Client: The target is a DUF1573 domain-containing protein from Ruficoccus sp. ZRK36.

Target sequence: MPVEVGQEQAVGVYAFKNTGNEPVTILDIHSNCGCTVPELEKKTYEPGESGEIKAIFTLGDRTGPQRKVLTVNTDMPGHPITRLVLEANIPKLMTIAPRILIWRKGTANENKEIYVTTDPANSISIEKDADGYDAPWYELVPDEDKPGRYVVLVHPESTEVSRKLKFLIVVTTPEGKQVKNGAFILVR

Starting minibinder: LPPPPPLEFTLRLRFYRDPRDDRLDRRIPIRLAYEFDDGTVRRYDFTVTLTADGIHVSPPRPAR

In silico complex, binder last:
């Protein structure tokens, strides 16, 4: 299995073919993205031969603009370098800032805020974990002057004990599609 | 101007998903560019659509 449970990856496979009249040797493949590129066992490709360059990308930063570059170094005269550039703009259905609220143990138990922005046609809700974990007290406040903007006012029950709690911020589109993102509360 | 290099590339993307996650439908526009030493750039636009039923990739279209 190329992917472990609980982790998302994308695999880019660049199939290539030598369409020229001379052998081509791939000397090196360098990535600027921190992605994993397995070393090729076959490096020299005769005219008409094909191969593959695999790149494994971690999806942890899969929202918003992404640019991944592999640089292929060859022995082709006049064309030693080819850059394989992948640009993706993974849509954000919502932005959440911050995603973690922190109170220091034993300090004042003041309200803190999470700001959520989505397309004005979408709606926002808060969802407990599947097992019925209670979120800390919160209030979801839409900004009447800025459609699609919301404030989540958060007040933990106590700052006297270390804890980490999670609740889900849910965006629902007019078509009924949902995106759920966790927000975290830490007392430490 | 020299002809394009004789090494043609085609990109295939596969997404691997946490089987415990419910995914929402997404349409991800992607631009693929091949940049060559002579300054030539070939661009292709395509869309990856992620659904609960699977992953669909539109045919790549040449871009400006």
């Amino acid at each position: 299995m190329p992917v472990e449970v609980g982790q998302e990856q994308a695999v880019g496979v660049y199939a290539f073919k030598n369409t020229g009249n001379e052998p081509v040797t791939i000397l090196d493949i360098h990535s600027n993205c921190g992605c994993t590129v397995p070393e090729l066992e076959k490096k020299t490709y005769e005219p008409g031969e094909s191969g593959e360059i695999k790149a494994i990308f971690t999806l942890g930063d899969r929202t918003g603009p992404q640019r991944k570059v592999l640089t292929v170094n060859t022995d082709m005269p006049g064309h030693p370098i080819t850059r394989l550039v992948l640009e993706a703009n993974i849509p954000k259905l919502m932005t959440i800032a911050p995603r973690i609220l922190i109170w220091r143990k034993g300090t004042a138990n003041e309200n803190k805020e999470i700001y959520v922005t989505t397309d004005p046609a979408n709606s926002i809700s808060i969802e407990k974990d599947a097992d019925g974990y209670d979120a800390p007290w919160y209030e979801l406040v839409p900004d009447e002057d800025k459609p699609g903007r919301y404030v989540v006012l958060v007040h933990p029950e106590s700052t006297e004990v270390s804890r980490k709690l999670k609740f889900l911020i849910v965006v629902t589109t007019p078509e009924g599609k949902q995106v759920k993102n966790g927000a975290f509360i830490l007392v430490r | 101007l020299p002809p394009p290099p004789p090494l043609e590339f085609t990109l295939r993307l596969r997404f691997y998903r946490d089987p415990r996650d419910d995914r929402l439908d997404r349409r991800i526009p992607i631009r693929l560019a091949y940049e060559f030493d002579d300054g030539t750039v070939r661009r292709y636009d395509f869309t990856v659509t992620l659904t609960a039923d699977g992953i669909h990739v539109s045919p790549p279209r040449p871009a400006r």

Consultant: Every structure and outcome here is computed, and none is measured.

Client: What does P5Q+D37M do to the binder?

Consultant: It is predicted to weaken binding. The binder's Pro5 rests on target His79, while its Asp37 lies against target His79, Pro80 and Ile81 and hydrogen-bonds to the Ile81 backbone. The variant has no reliable placement, so its contacts are unknown and neither mutation can be singled out. The starting design stays.

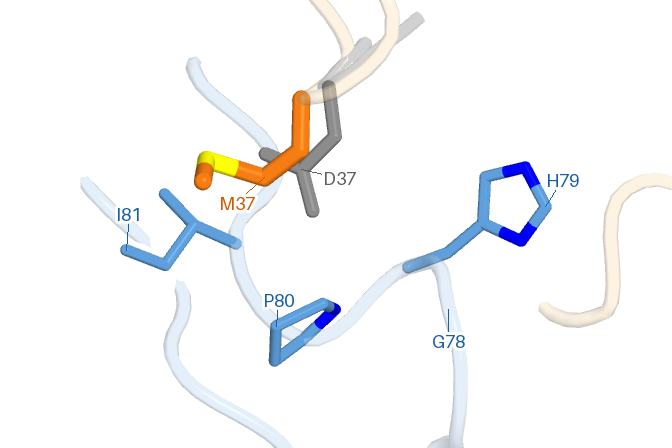
D37M beside target His79, Pro80 and Ile81, with the old side chain gray, the new one orange and target residues blue. Dashes in these pictures mark polar contacts in a single prediction; only those that persist from model to model count as bonds in the text.

Client: And L7N+F36L?

Consultant: This pair is predicted to bind worse and is dropped. Binder Leu7 nestles among target Phe16, Val24 and Met76, and binder Phe36 leans on target Thr82. Polar asparagine plausibly suits that greasy patch poorly, but the variant's pose is uncertain, and the smaller residue at 36 could also matter.

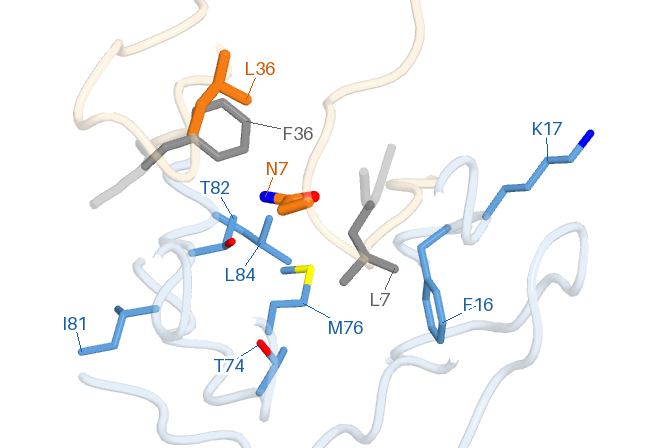
L7N+F36L laid onto the earlier pose, near target Phe16, Met76 and Thr82.

Client: What about D21G, in a loop?

Consultant: It is computed to be favorable and becomes the best design so far. Binder Asp21 sits near target Glu8, whereas glycine makes no lasting contact, so relief of charge repulsion is a likely reason. Binder Arg17 gains a salt bridge to that glutamate, although binder Glu35 loses one to target Arg67.

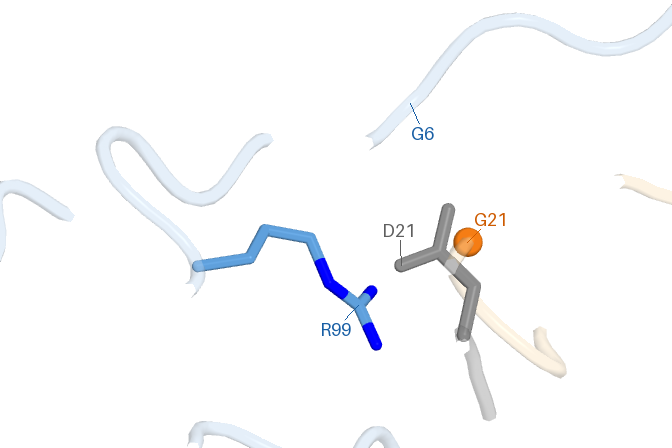
D21G with the old binder laid onto the new pose, near target Gly6 and Arg99.

Client: How does L7F+R12L fare on top of that?

Consultant: Binding is predicted to weaken, so neither is kept. Phenylalanine may crowd the patch that binder Leu7 fills, and leucine cannot reproduce the salt bridge from binder Arg12 to target Glu52. Both explanations are tentative, since the variant cannot be placed with confidence.

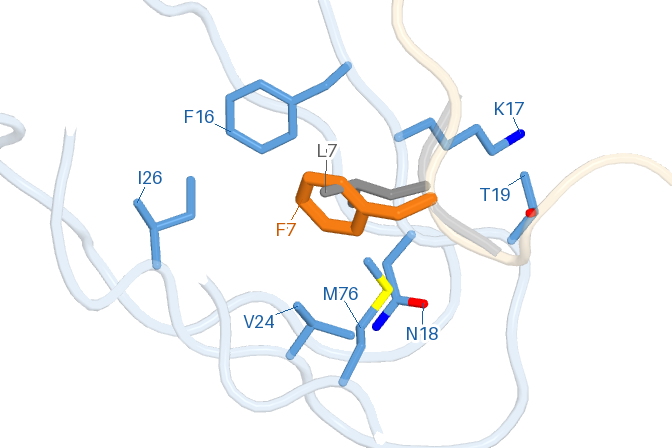
L7F among target Phe16, Val24 and Met76.

Client: What happens with L11P+F36Y?

Consultant: The pair is predicted to bind far better, making it the best design so far. Leu11, in the binder's first strand, lies against target Gly12 and Tyr14, while proline only grazes target Val13 and Tyr14. Tyr36, in the second strand, keeps phenylalanine's contact with target Thr82.

Elsewhere, binder Leu32 now meets target Tyr14, binder Arg31 meets target Glu87, and binder Arg20 meets target Val5, though the binder's Arg17 salt bridge goes. Proline may let the strands settle differently, but the credit cannot be divided between the mutations.

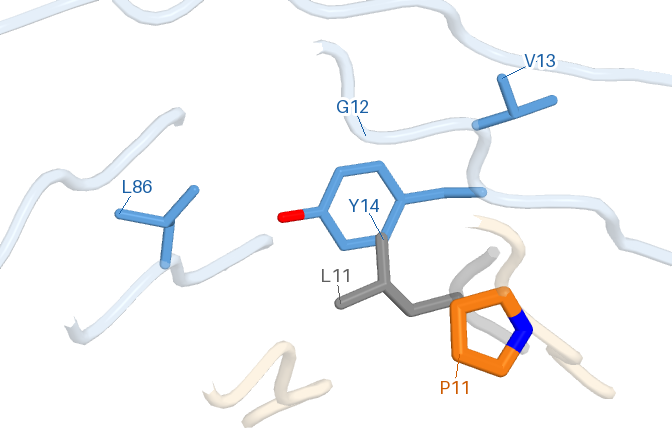
L11P beside target Gly12, Val13, Tyr14 and Leu86.

Client: What does D18L+A33F give?

Consultant: It is computed to be strongly unfavorable and is discarded. The binder's loop residue Asp18 fits against target Gly6, Gln7 and Glu8, but leucine just brushes Gly6. Binder Phe33 keeps alanine's backbone bond to target Val85 and adds packing on target Val85 and Glu87, while binder Arg31 loses its contact with that glutamate. The added bulk may displace a neighbor, or the loop change may be responsible.

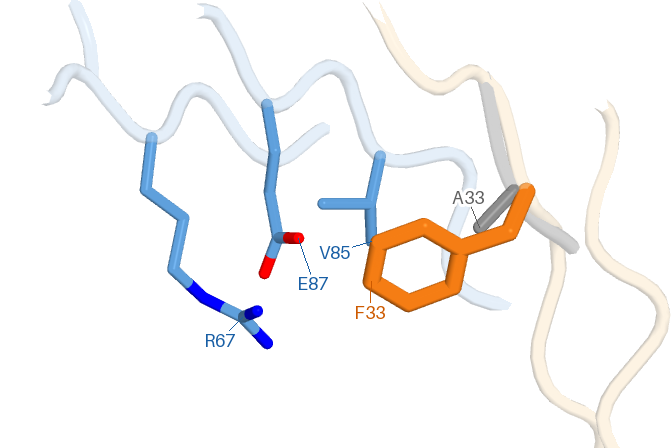
A33F near target Arg67, Val85 and Glu87.

Client: And D18R+A33E at the same positions?

Consultant: This is also predicted to bind far worse and is left behind. Binder Arg18 hardly reaches target Glu8, despite their opposite charges. Binder Glu33 loses the backbone bond to target Val85 and only skims target Arg83. Both pairs give up Asp18's loop contacts, which suggests that these matter, though position 33 changes each time too.

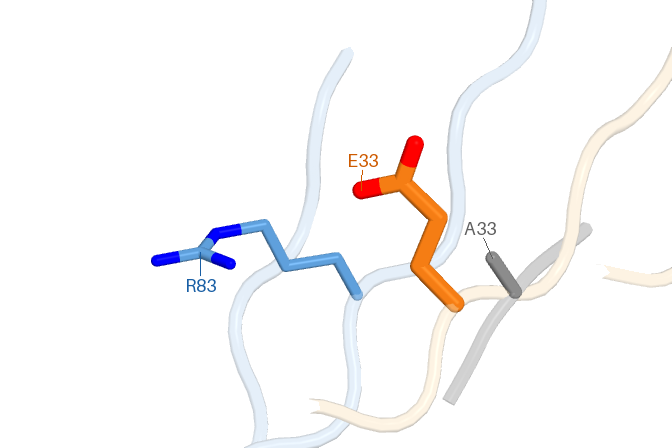
A33E with the old binder laid onto the new pose, near target Arg83.

Client: What about D25S?

Consultant: Predicted binding is about the same, so Asp25 stays. This binder loop residue has only glancing contacts with target Leu93, Lys177 and Val179. Serine settles against target Asp119 instead, an exchange that seems to count for little.

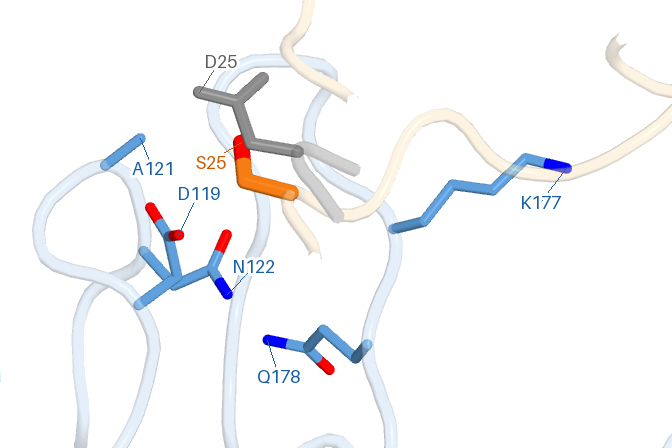
D25S near target Asp119 and Lys177.

Client: And E8D in the binder's first strand?

Consultant: It is computed to be neutral and is not adopted. The shorter aspartate loses glutamate's packing on target Thr19 but keeps the backbone hydrogen bond to target Lys17. That strand pairing probably matters more than the side chain's reach.

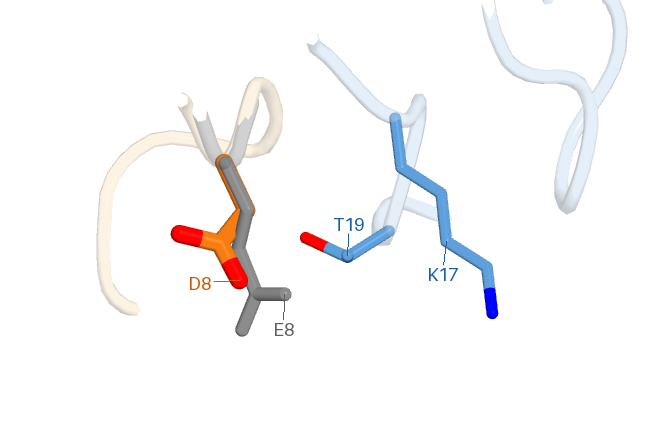
E8D beside target Lys17 and Thr19.

Client: How does P11K+D37F come out?

Consultant: It is predicted to weaken binding greatly, and both mutations are dropped. Binder Lys11 scarcely meets target Val13 and lacks proline's backbone constraint. Binder Phe37 lies on target His79, Pro80 and Ile81 and keeps the backbone pairing with Ile81, but loses aspartate's hydrogen bonds to His79 and the Ile81 backbone. Either change could account for the result.

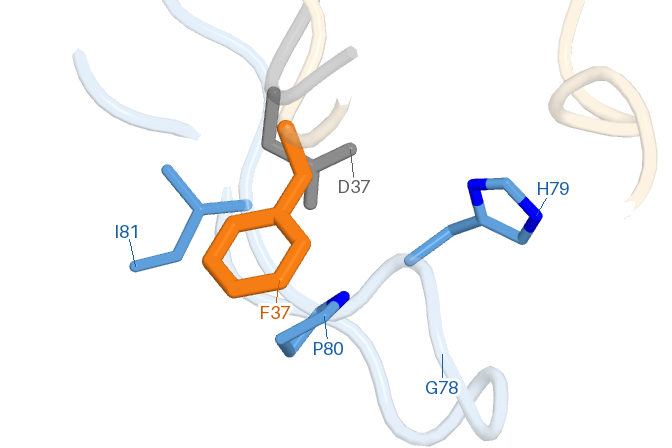
D37F beside target His79, Pro80 and Ile81.

Client: What does R14V do?

Consultant: It leaves predicted binding essentially unchanged, and Arg14 remains. Both residues pair with target Val11 through the backbone, so this binder position appears to need strand geometry more than charge.

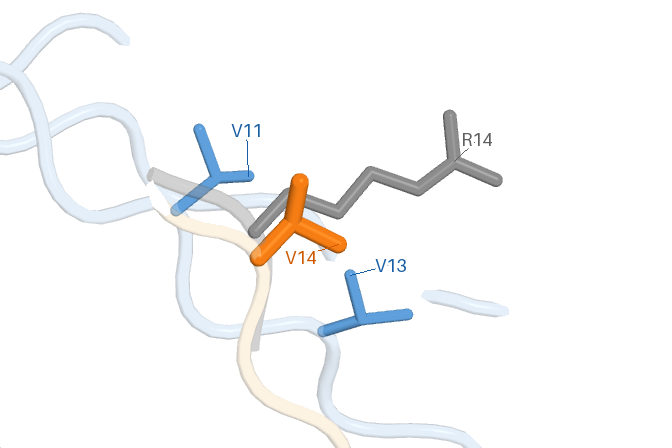
R14V beside target Val11 and Val13.

Client: And L32A in the second strand?

Consultant: The computed effect is negligible, so Leu32 stays. Binder Leu32 covers target Tyr14 and Leu86, whereas alanine reaches only Tyr14. Binder Pro11 moves against that tyrosine, which may compensate for the smaller side chain.

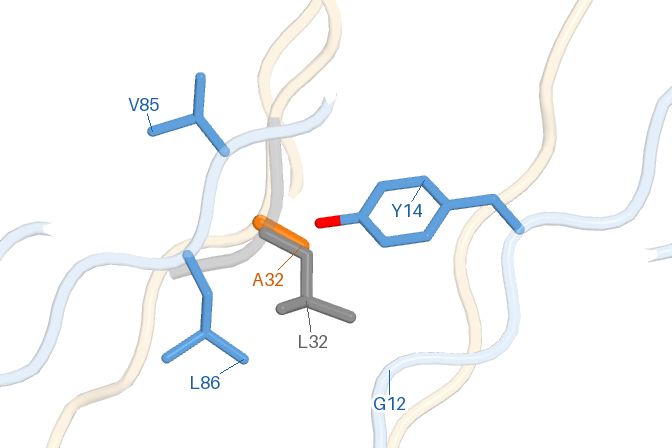
L32A near target Tyr14 and Leu86.

Client: What about P3I+R17K?

Consultant: The variant is predicted to bind about as well, and it is not carried forward. Binder Pro3 has no steady partner, and isoleucine merely brushes target His79. At binder position 17, arginine and lysine both graze target Glu8. Little is at stake in either loop contact.

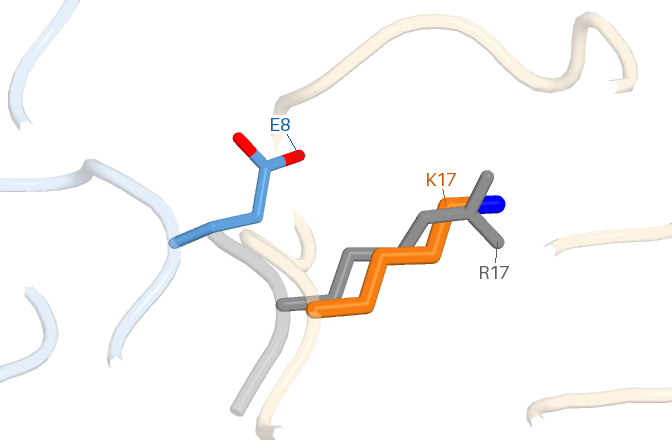
R17K near target Glu8.

Client: How does P5A+F15A fare?

Consultant: It is computed to be unfavorable and is set aside. At binder position 5, both residues only skim target Thr19. Binder Phe15, however, packs against target Glu8, Ala10 and Leu59, while alanine makes just faint contact with target Gln9 and Ala10. Losing the ring is the likelier cause, although it is not tested alone.

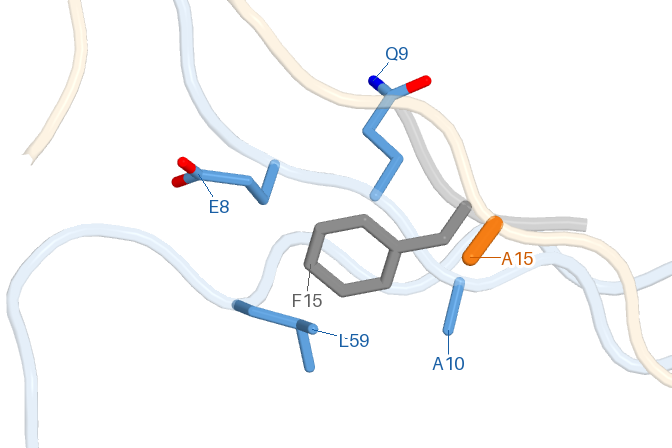
F15A among target Glu8, Gln9, Ala10 and Leu59.

Client: What about D37P by itself?

Consultant: Proline here is predicted to weaken binding, so the binder keeps Asp37. Packing on target His79 and Ile81 survives, but the hydrogen bonds to both disappear. Proline has neither a backbone NH nor a polar side chain, so those bonds probably explain aspartate's advantage.

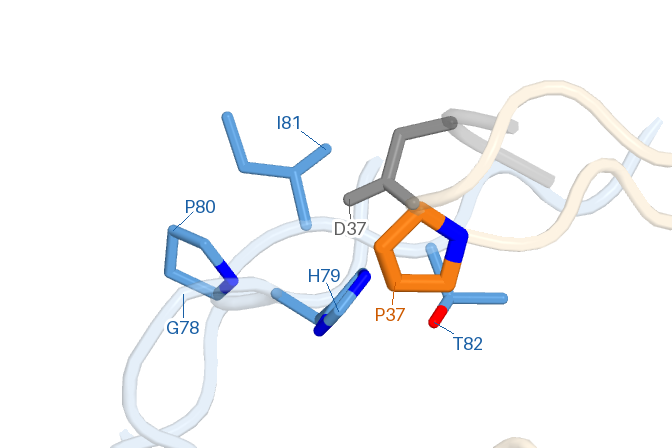
D37P beside target His79, Pro80 and Ile81.

Client: And T49E?

Consultant: It makes no real difference to predicted binding and is not retained. The position lies in the binder's third strand, where neither threonine nor glutamate holds a contact with the target.

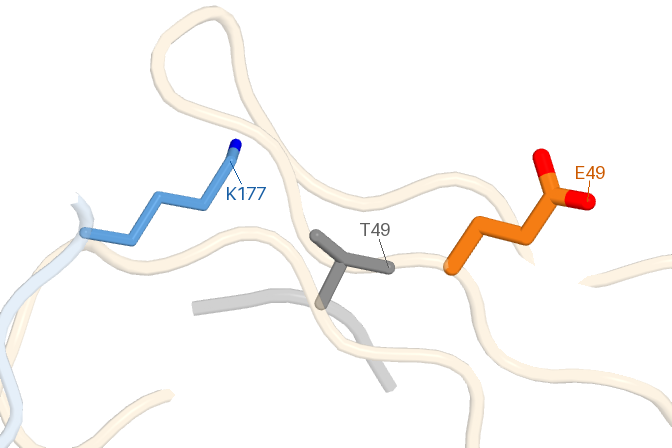
T49E with target Lys177.

Client: What comes of E8F+P29K?

Consultant: The pair is predicted to bind worse and is dropped. Binder Phe8 keeps the backbone bond to target Lys17 but loses the packing on target Thr19, a loss that E8D tolerates. Binder Lys29 gives up proline's backbone bond to target Asn89 and only brushes that stretch. This points toward loosened pairing of the second strand, without clearing the phenylalanine.

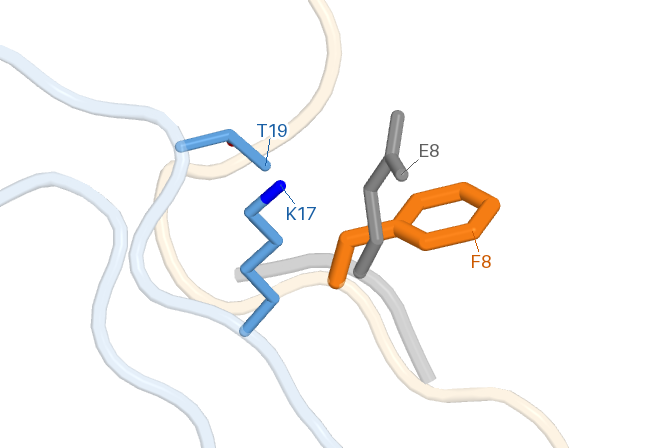
E8F beside target Lys17 and Thr19.

Client: And R12Y+D22S?

Consultant: It is predicted to strengthen binding and becomes the best design so far. Binder Tyr12 keeps arginine's backbone bond and packing with target Val13, and replaces the salt bridge to target Glu52 with a hydrogen bond. Its ring may suit the valine while its hydroxyl satisfies the acid. Neither residue at binder position 22 holds a target contact, but an indirect effect is possible, so tyrosine cannot take sole credit.

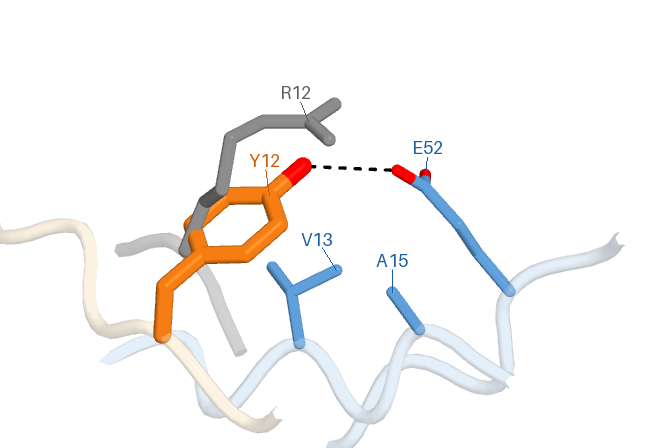
R12Y beside target Val13, Ala15 and Glu52.

Client: Which design is best overall?

Consultant: The one carrying L11P+R12Y+D21G+D22S+F36Y. It is predicted to bind far better than the start, with a confidently modelled interface.

Final sequence: LPPPPPLEFTPYLRFYRDPRGSRLDRRIPIRLAYEYDDGTVRRYDFTVTLTADGIHVSPPRPAR

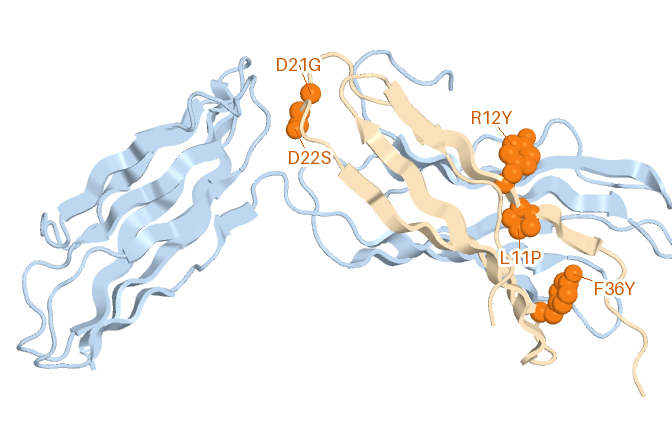
The final complex, with the target pale blue, the binder pale orange and the side chains that differ from the start as orange spheres.

Client: So what does this target want from a binder?

Consultant: The predictions favor two strands paired with the target's backbone. Binder residues 6 to 16 run along target Thr19 to Gln9, and binder residues 29 to 37 along target Asn89 to Ile81.

Hydrophobic side chains fill in around them: binder Leu7 against target Phe16, Val24 and Met76, binder Phe9 against target Tyr14, Phe16 and Leu84, and binder Phe15 against target Ala10 and Leu59. The binder's Pro11 and Tyr36 are favored together, as are its Tyr12 and Ser22. At binder position 37, the predictions favor hydrogen-bonding aspartate beside the target's His79 loop. Keeping the binder's Asp18, Pro29 and small Ala33 also looks prudent, though that evidence comes from paired mutations.

The predictions disfavor an acid at binder position 21 near target Glu8, and substitutions that cost backbone hydrogen bonds. Binder positions 8, 14, 25, 32 and 49 tolerate the single mutations tried, with no predicted gain.